The binding site on ribonuclease VapC from Mycobacteriaceae poses a mixed chemical problem. Acidic side chains and exposed backbone groups surround a small nonpolar patch, so a binder has to cover that patch while offering partners to the polar groups that it shields from water.

Target sequence: MIYMDTSALVKLIVQEPESAALQRWLADIEDRDHVTSAVGRVELMRTALRGGDTEIVDNAQRILDEDLDIIAVTDDVITKAEAIGPTSLRSLDAIHLASAAQLGDGLTAVVAYDHRLIAGCRNLGYRIESPGVVAP

Starting 72-residue minibinder: MELSLDEAERLASPAERAKYRRFRIMYQNKYDAAGDDEEKKESYVKQYEVIEELFVDKVRRRLRREREAAAA

Computed backbone of the complex, before any changes:
């Protein structure tokens, strides 16, 4: 499964500089199964509603209903998030990583654009992708 | 609405059922390959339970959405 955090999901509903590269990368990778956390669901919908565009809200709802599996914030997720990654991770980033960790060997890659979450993925040895970002 | 795993399998779309079966087979193979490593086996059981919950939740969310559309 491809775990997408909120920054990645927003690029699917709002045109951003990386949106075309992200869509191409998702179309090219063999793993077509997309997943986020319940936190990612909340953040995406709140971001869409804040924009005030009915079409973006409808697209966010469609992606959440049809395209995504959603990992619940269970006690196992919470316990993992308390200790996961470097202590510089913010709580929402830790919940994203802990949710992705629940997939174990079912995790193909994490897609994220936040530098702290990217660093957390590298620290854990997860495949981390940020399509459309110019490589250093 | 609560769904059992058996109810979810019966009510699932072909795509939902195929995805669940693909992951079930993958985790079963990893469980079997773990041999005598009981900690690894227990970890694969937990990972499989996550996949099961995602599948049941996906079916539940679709059925809820269909019911709401029919009531409109």
């Amino acid at each position: 499964m491809i775990y997408m955090d909120t920054s990645a999901l927003v690029k699917l509903i709002v045109q951003e500089p990386e949106s075309a590269a992200l869509q191409r990368w998702l179309a090219d990778i063999e793993d077509r199964d997309h997943v986020t956390s319940a936190v990612g669901r909340v953040e995406l919908m709140r971001t869409a509603l804040r924009g005030g565009d009915t079409e973006i809200v409808d697209n966010a709802q469609r992606i959440l209903d049809e395209d995504l599996d959603i990992i619940a914030v269970t006690d196992d997720v919470i316990t993992k998030a308390e200790a996961i990654g470097p202590t510089s991770l913010r709580s929402l980033d830790a919940i994203h990583l802990a949710s992705a960790a629940q997939l174990g060997d079912g995790l193909t890659a994490v897609v994220a654009y936040d530098h702290r979450l990217i660093a957390g993925c590298r620290n854990l040895g997860y495949r981390i992708e940020s399509p459309g970002v110019v490589a250093p | 609405m609560e769904l059992s795993l058996d109810e979810a399998e019966r009510l699932a779309s072909p795509a939902e059922r195929a995805k669940y079966r693909r992951f079930r087979i993958m985790y079963q193979n990893k469980y079997d390959a773990a041999g005598d490593d009981e900690e690894k086996k227990e970890s694969y059981v937990k990972q499989y339970e996550v996949i099961e919950e995602l599948f049941v939740d996906k079916v539940r969310r679709r059925l809820r959405r269909e019911r709401e559309a029919a009531a409109a």

All structures and binding outcomes described here were computed from models of the complex, not measured.

The starting design, which served as the first lead, used its second and third helices. On helix 2, K19, R22 and F23 gathered around target D33, while Y27 and K30 reached the target's L103 to G106 segment. On helix 3, Y44, Q47 and V50 lay along target Q102 to D105, L54 covered the nonpolar patch, and K58, R61 and R65 followed target L64 to I70.

## Round 1: K58E and R65Y

Together, K58E and R65Y were predicted to weaken binding greatly. In the current lead, K58 formed a salt bridge with target D69 and hydrogen bonds to the backbone of target E66 and L68, while R65 bonded to the backbone of target D65. The variant could not be placed reliably. Removing positive charge and adding a carboxylate beside this acidic stretch probably caused repulsion.

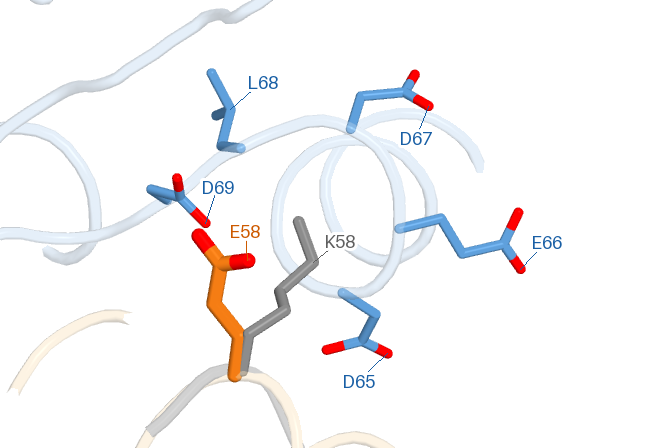
K58E is shown near target D65 to D69, with the variant overlaid on the earlier design's pose, the old side chain gray, the new one orange and target residues blue. Throughout, dashed lines are the polar contacts of just the one model drawn; some don't hold up in repeat predictions, and the text doesn't count them.

## Round 2: M26F and K58A

M26F with K58A left predicted binding about the same, and neither was kept. F26, on helix 2, rested against target D105 and G106, which methionine had only grazed. A58 gave up the lysine's polar contacts. Binder Y20 gained a hydrogen bond to target D69, while K19 lost its salt bridge to target D33. Gains and losses may have offset each other.

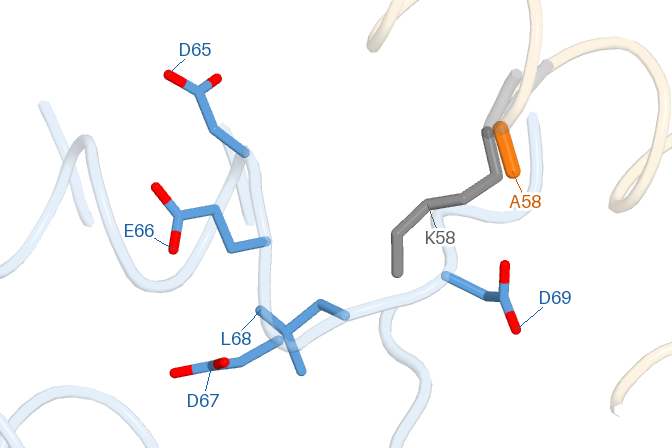
K58A is shown beside target D65 to D69.

## Round 3: Y44K and Q47F

The calculation disfavored Y44K with Q47F. K44 replaced the tyrosine's hydrogen bond and packing at target D105 with a salt bridge. F47 lay against target L103 and G106 but could not reproduce the glutamine's bond to the D105 backbone. Farther along helix 3, R65 gained a salt bridge and K58 lost its own. This target loop may need well-placed hydrogen bonds more than extra charge.

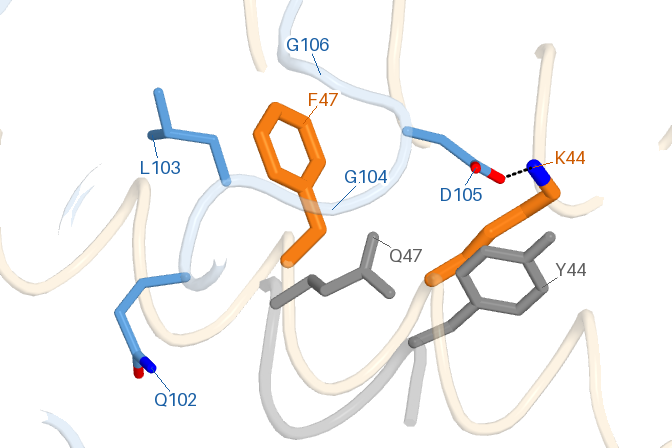
Q47F and Y44K are shown with target Q102 to G106.

## Round 4: A12G and K58H

A12G and K58H made essentially no difference to predicted binding and were not adopted. Binder position 12 sat in a loop without lasting target contact. H58 kept the hydrogen bond to the backbone of target E66 but lost the links to L68 and D69. As in round 2, lysine at position 58 appeared replaceable.

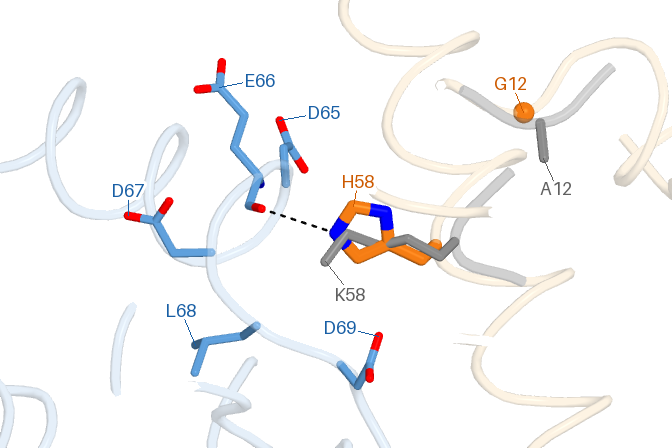
K58H and A12G are shown with target D65 to D69.

## Round 5: K19R, R22K, Y27I and V50H

The combination of K19R, R22K, Y27I and V50H was expected to hurt binding severely, and it yielded no dependable binding geometry. The swaps near target D33 preserved charge but altered reach. Isoleucine lacked the hydroxyl with which Y27 had bonded to the backbone of target L103 and G106, and histidine added bulk where V50 had met target Q102. No single cause could be identified.

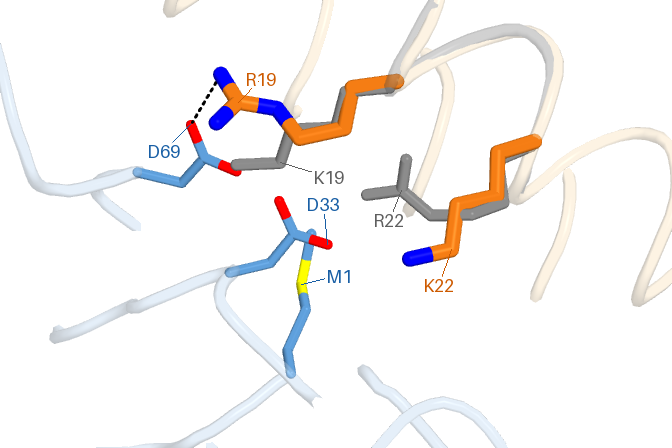
K19R and R22K are shown with target M1, D33 and D69.

## Round 6: A12G and F23Y

A12G with F23Y was predicted to strengthen binding, and this variant became the current lead. Y23 kept the ring's contacts with target M1 and D33 and added a hydrogen bond to D33, although binder K19 lost its salt bridge there. G12 made no lasting contact. A hydroxyl donating to the carboxylate without disturbing the packing was a plausible explanation, though F23Y was not tested alone.

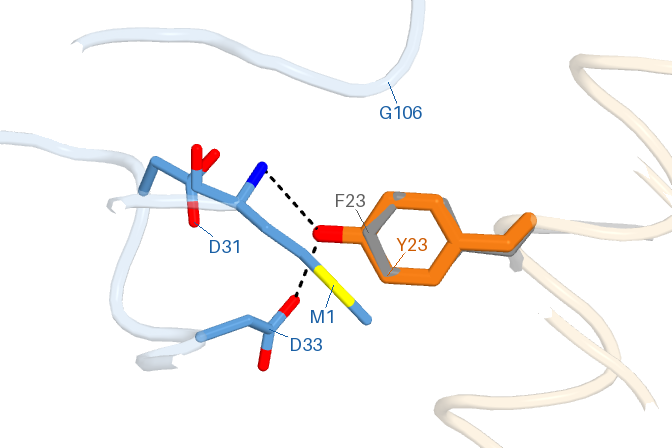
F23Y is shown among target M1, D31, D33 and G106.

## Round 7: K19R, Y27W, E53D and D57Q

K19R, Y27W, E53D and D57Q were strongly disfavored as a set. R19 added a salt bridge to target D33, and Q57 bonded to the backbone of target I70. However, W27 touched target G106 without the tyrosine's hydrogen bonds, and D53 lost a marginal contact with target T74. Binder Y44, K58 and R61 also shed contacts, suggesting that local gains came with a poorer overall fit.

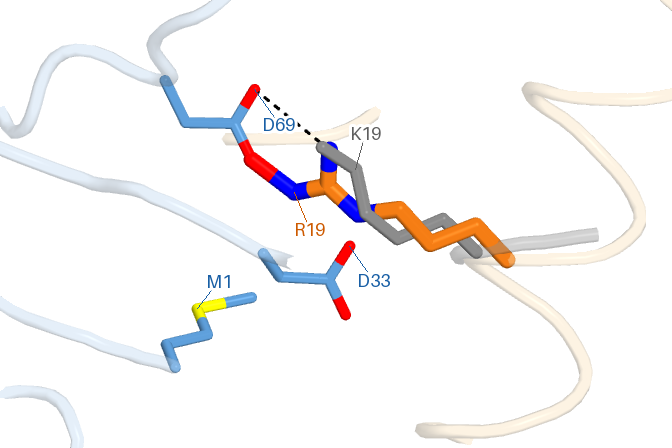
K19R is shown near target M1, D33 and D69.

## Round 8: M26V and L54Y

A large loss of binding was predicted for M26V with L54Y. M26 had leaned on target G106, and L54 had nestled among target M1, D69, I70 and I71. The variant's placement was too uncertain to assign contacts. Tyrosine may have been too large and polar for this central patch, and valine may have been a poorer fit for helix 2.

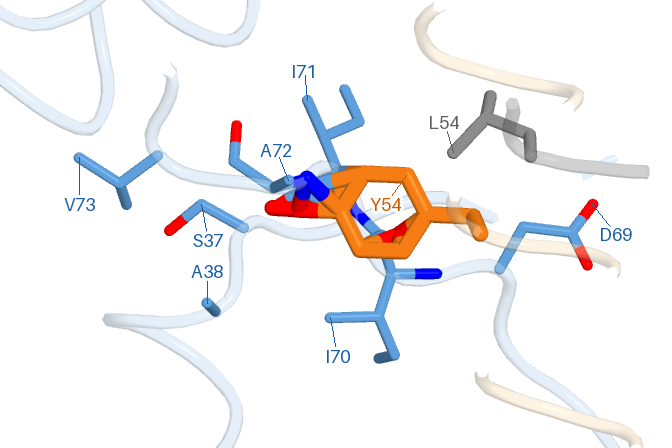
L54Y is shown with target S37, A38 and D69 to V73.

## Round 9: Q47N and L54I

The calculation was roughly indifferent to Q47N with L54I, so the current lead stayed. The shorter N47 bonded to the backbone of target Q102 instead of D105. I54 still met target D69 and I71 but no longer M1 or I70, and binder Y44 and R61 lost some packing. The thinner contacts did not explain the neutral result, although both changes preserved side-chain character.

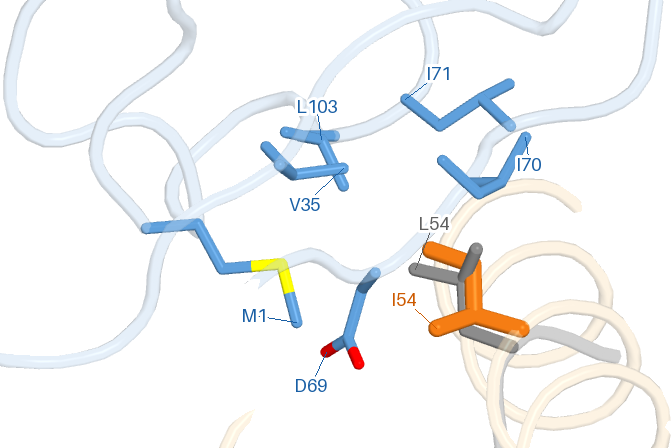
L54I is shown among target M1, V35, D69 to I71 and L103.

## Round 10: E2H and M26F

E2H and M26F were favored by the calculation, and both entered the current lead. Binder position 2 stayed out of the interface, while F26 extended the methionine's contact with target G106 to include D105. The broad ring probably covered this loop better, a benefit that K58A could have masked in round 2. A contribution from H2 could not be excluded.

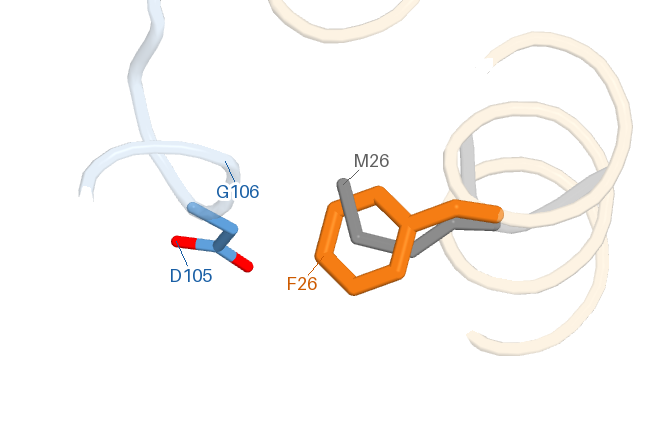
M26F is shown beside target D105 and G106.

## Round 11: K19G and Y44W

K19G with Y44W was predicted to weaken binding sharply. Glycine gave up the lysine's contact with target D33 and salt bridge to D69, and W44 no longer engaged target D105. Binder Q47 and K58 also lost hydrogen bonds to the target backbone. Glycine may have loosened helix 2, and the larger indole apparently could not stand in for the tyrosine.

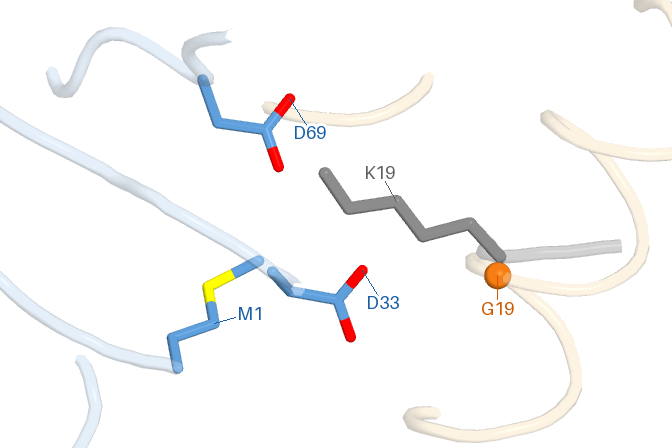
K19G is shown with target M1, D33 and D69.

## Round 12: F26Y and L54I

Pairing F26Y with L54I was expected to hurt binding. Y26 retained the ring's packing and added a hydrogen bond to the backbone of target D105, while I54 lost contact with target I70. Because L54I had been tolerated alongside Q47N, that loss was not a sufficient explanation. The new hydroxyl may have cost more to remove from water than its bond returned.

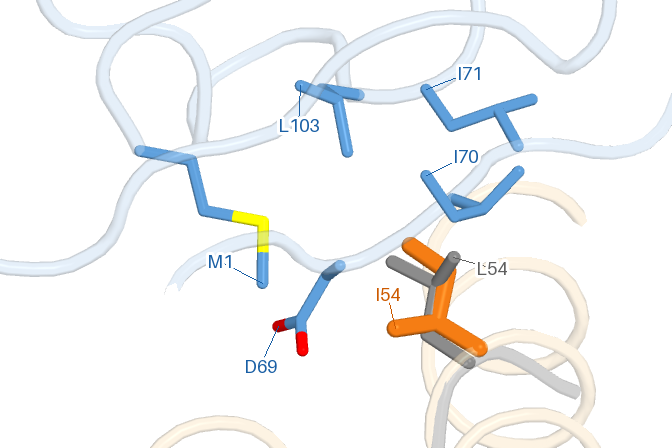
L54I is shown near target M1, D69 to I71 and L103.

## Round 13: Y23F and Y27A

The calculation heavily disfavored Y23F with Y27A. F23 lost the hydrogen bond to target D33, and A27 no longer reached target L103 or G106. Binder F26 also let go of target G106, and K30 of target D105, although Y20 gained contacts with target D69. The ring at position 27 may have helped its neighbors sit against the target loop.

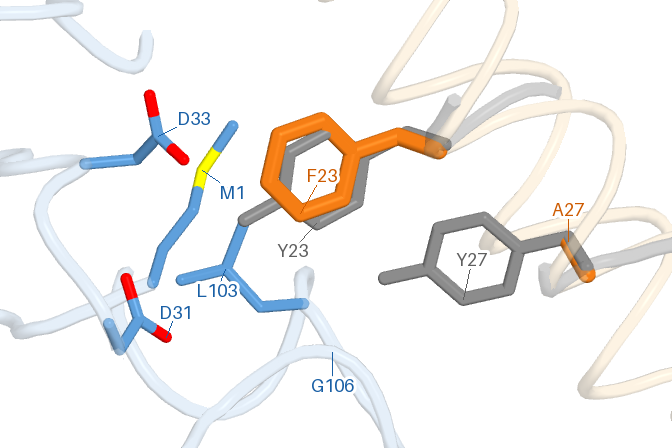
Y23F and Y27A are shown with target M1, D31, D33, L103 and G106.

## Round 14: K19M, Y27T, K58R and R65H

Much weaker binding was predicted for K19M, Y27T, K58R and R65H. M19 touched target M1 but lacked the salt bridge to D69, and T27 lost contact altogether. R58 kept its bridge to target D69, whereas H65 exchanged a salt bridge for hydrogen bonds with target D65 and E66. Binder F26, Y44 and Q47 lost packing. Reduced positive charge and a looser hold on the target loop were both plausible causes.

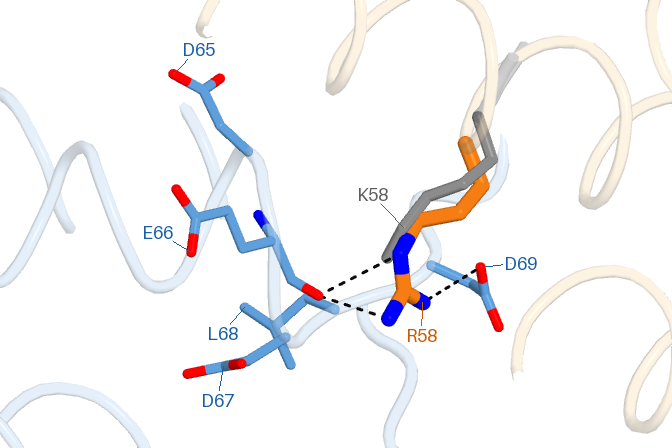
K58R is shown beside target D65 to D69.

## Round 15: S4T, L11Y, Y27F and Y48F

S4T, L11Y, Y27F and Y48F were together expected to help binding, and all joined the current lead. Binder positions 4, 11 and 48 had no lasting target contact before or after. F27 lost the tyrosine's hydrogen bonds and only skimmed target L103, D105 and G106, while F26 and Q47 lost some packing. The contacts did not explain the gain, which may have arisen within the binder's own fold.

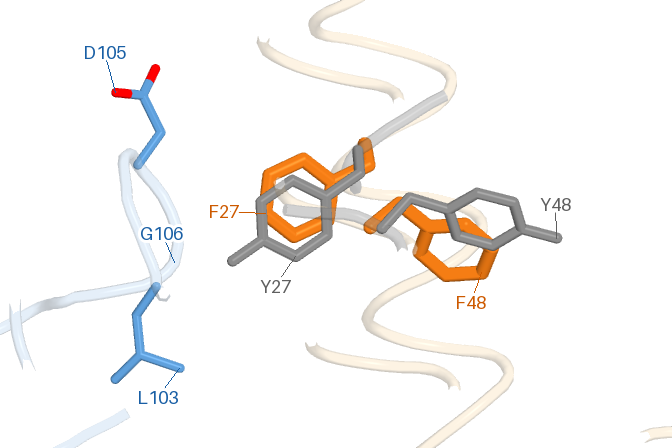
Y27F and Y48F are shown with target L103, D105 and G106.

## Round 16: K30F and I51V

K30F with I51V was predicted to weaken binding greatly. F30 still lay against target D105 but could not form the lysine's salt bridge, and the shorter V51 lost the isoleucine's contact with target M1. New contacts from binder K19, F26 and F27 did not compensate. The lost charge pair, the reduced nonpolar cover or both probably mattered.

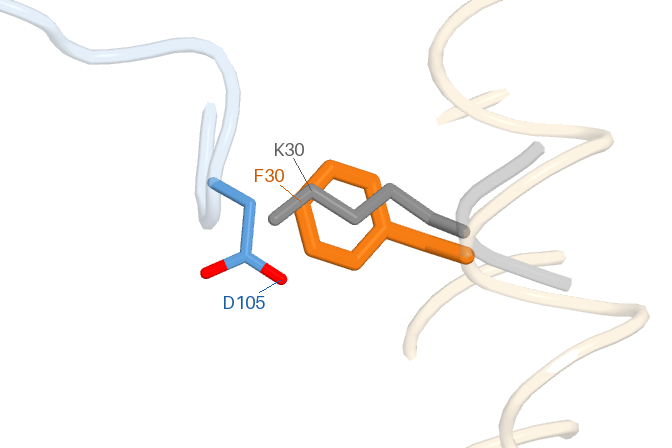
K30F is shown next to target D105.

## Round 17: R22Y, Y44T, R61V and R65F

R22Y, Y44T, R61V and R65F were strongly disfavored by the calculation. None of the new side chains held a lasting target contact. The salt bridges from R22 to target D33 and from R65 to target D65 disappeared, as did the hydrogen bonds from Y44 to target D105 and from R61 to the backbone of target L64 and L68. Binder K40 replaced K30 in bridging to target D105, but the loss of long polar side chains probably dominated.

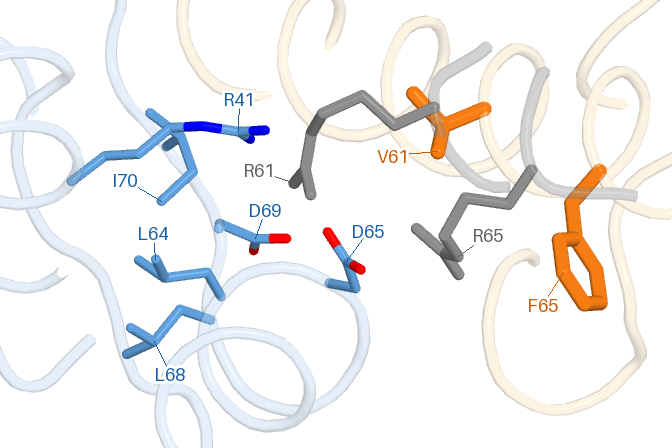
R61V and R65F are shown with target R41, L64, D65 and L68 to I70.

## The final design and the target's preferences

The best design was the lead from round 15, carrying E2H, S4T, L11Y, A12G, F23Y, M26F, Y27F and Y48F. It was predicted to bind far better than the starting design, and its interface was modelled with confidence.

Final sequence: MHLTLDEAERYGSPAERAKYRRYRIFFQNKYDAAGDDEEKKESYVKQFEVIEELFVDKVRRRLRREREAAAA

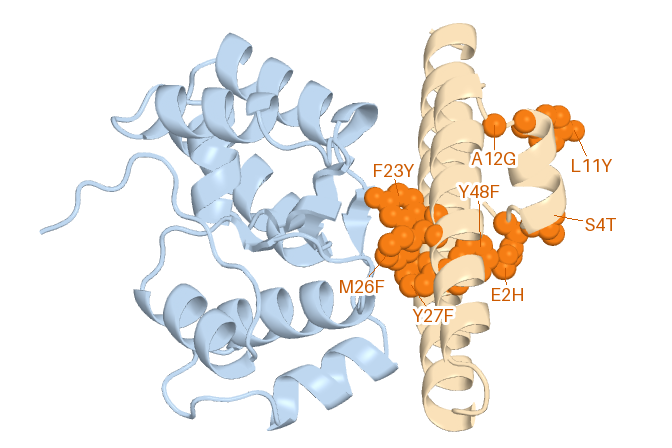
The final complex is shown with the target pale blue, the binder pale orange and the side chains that differ from the start as orange spheres.

The predictions favored an aliphatic center, with binder I51 and L54 over the patch formed by target M1, I70 and I71, and V50 against target Q102. Around it they favored long basic side chains: K19 toward target D69, R22 toward target D33, K30 toward target D105, and R61 and R65 along target L64 to L68. K58 also paired with target D69, but variants with alanine or histidine there were tolerated.

The preferred design used Y23 and Y44 to combine packing with hydrogen bonds to target D33 and D105, respectively, and an amide at position 47 to bond with the target backbone. It carried phenylalanine at positions 26 and 27, where a hydroxyl was not required.

Because changes were always made in groups, the cautions remain inferences. The predictions argued against acidic residues facing the target's carboxylates, removal of the surrounding basic residues, tyrosine at position 54, replacement of Y44, and either tryptophan or a smaller nonaromatic side chain at position 27.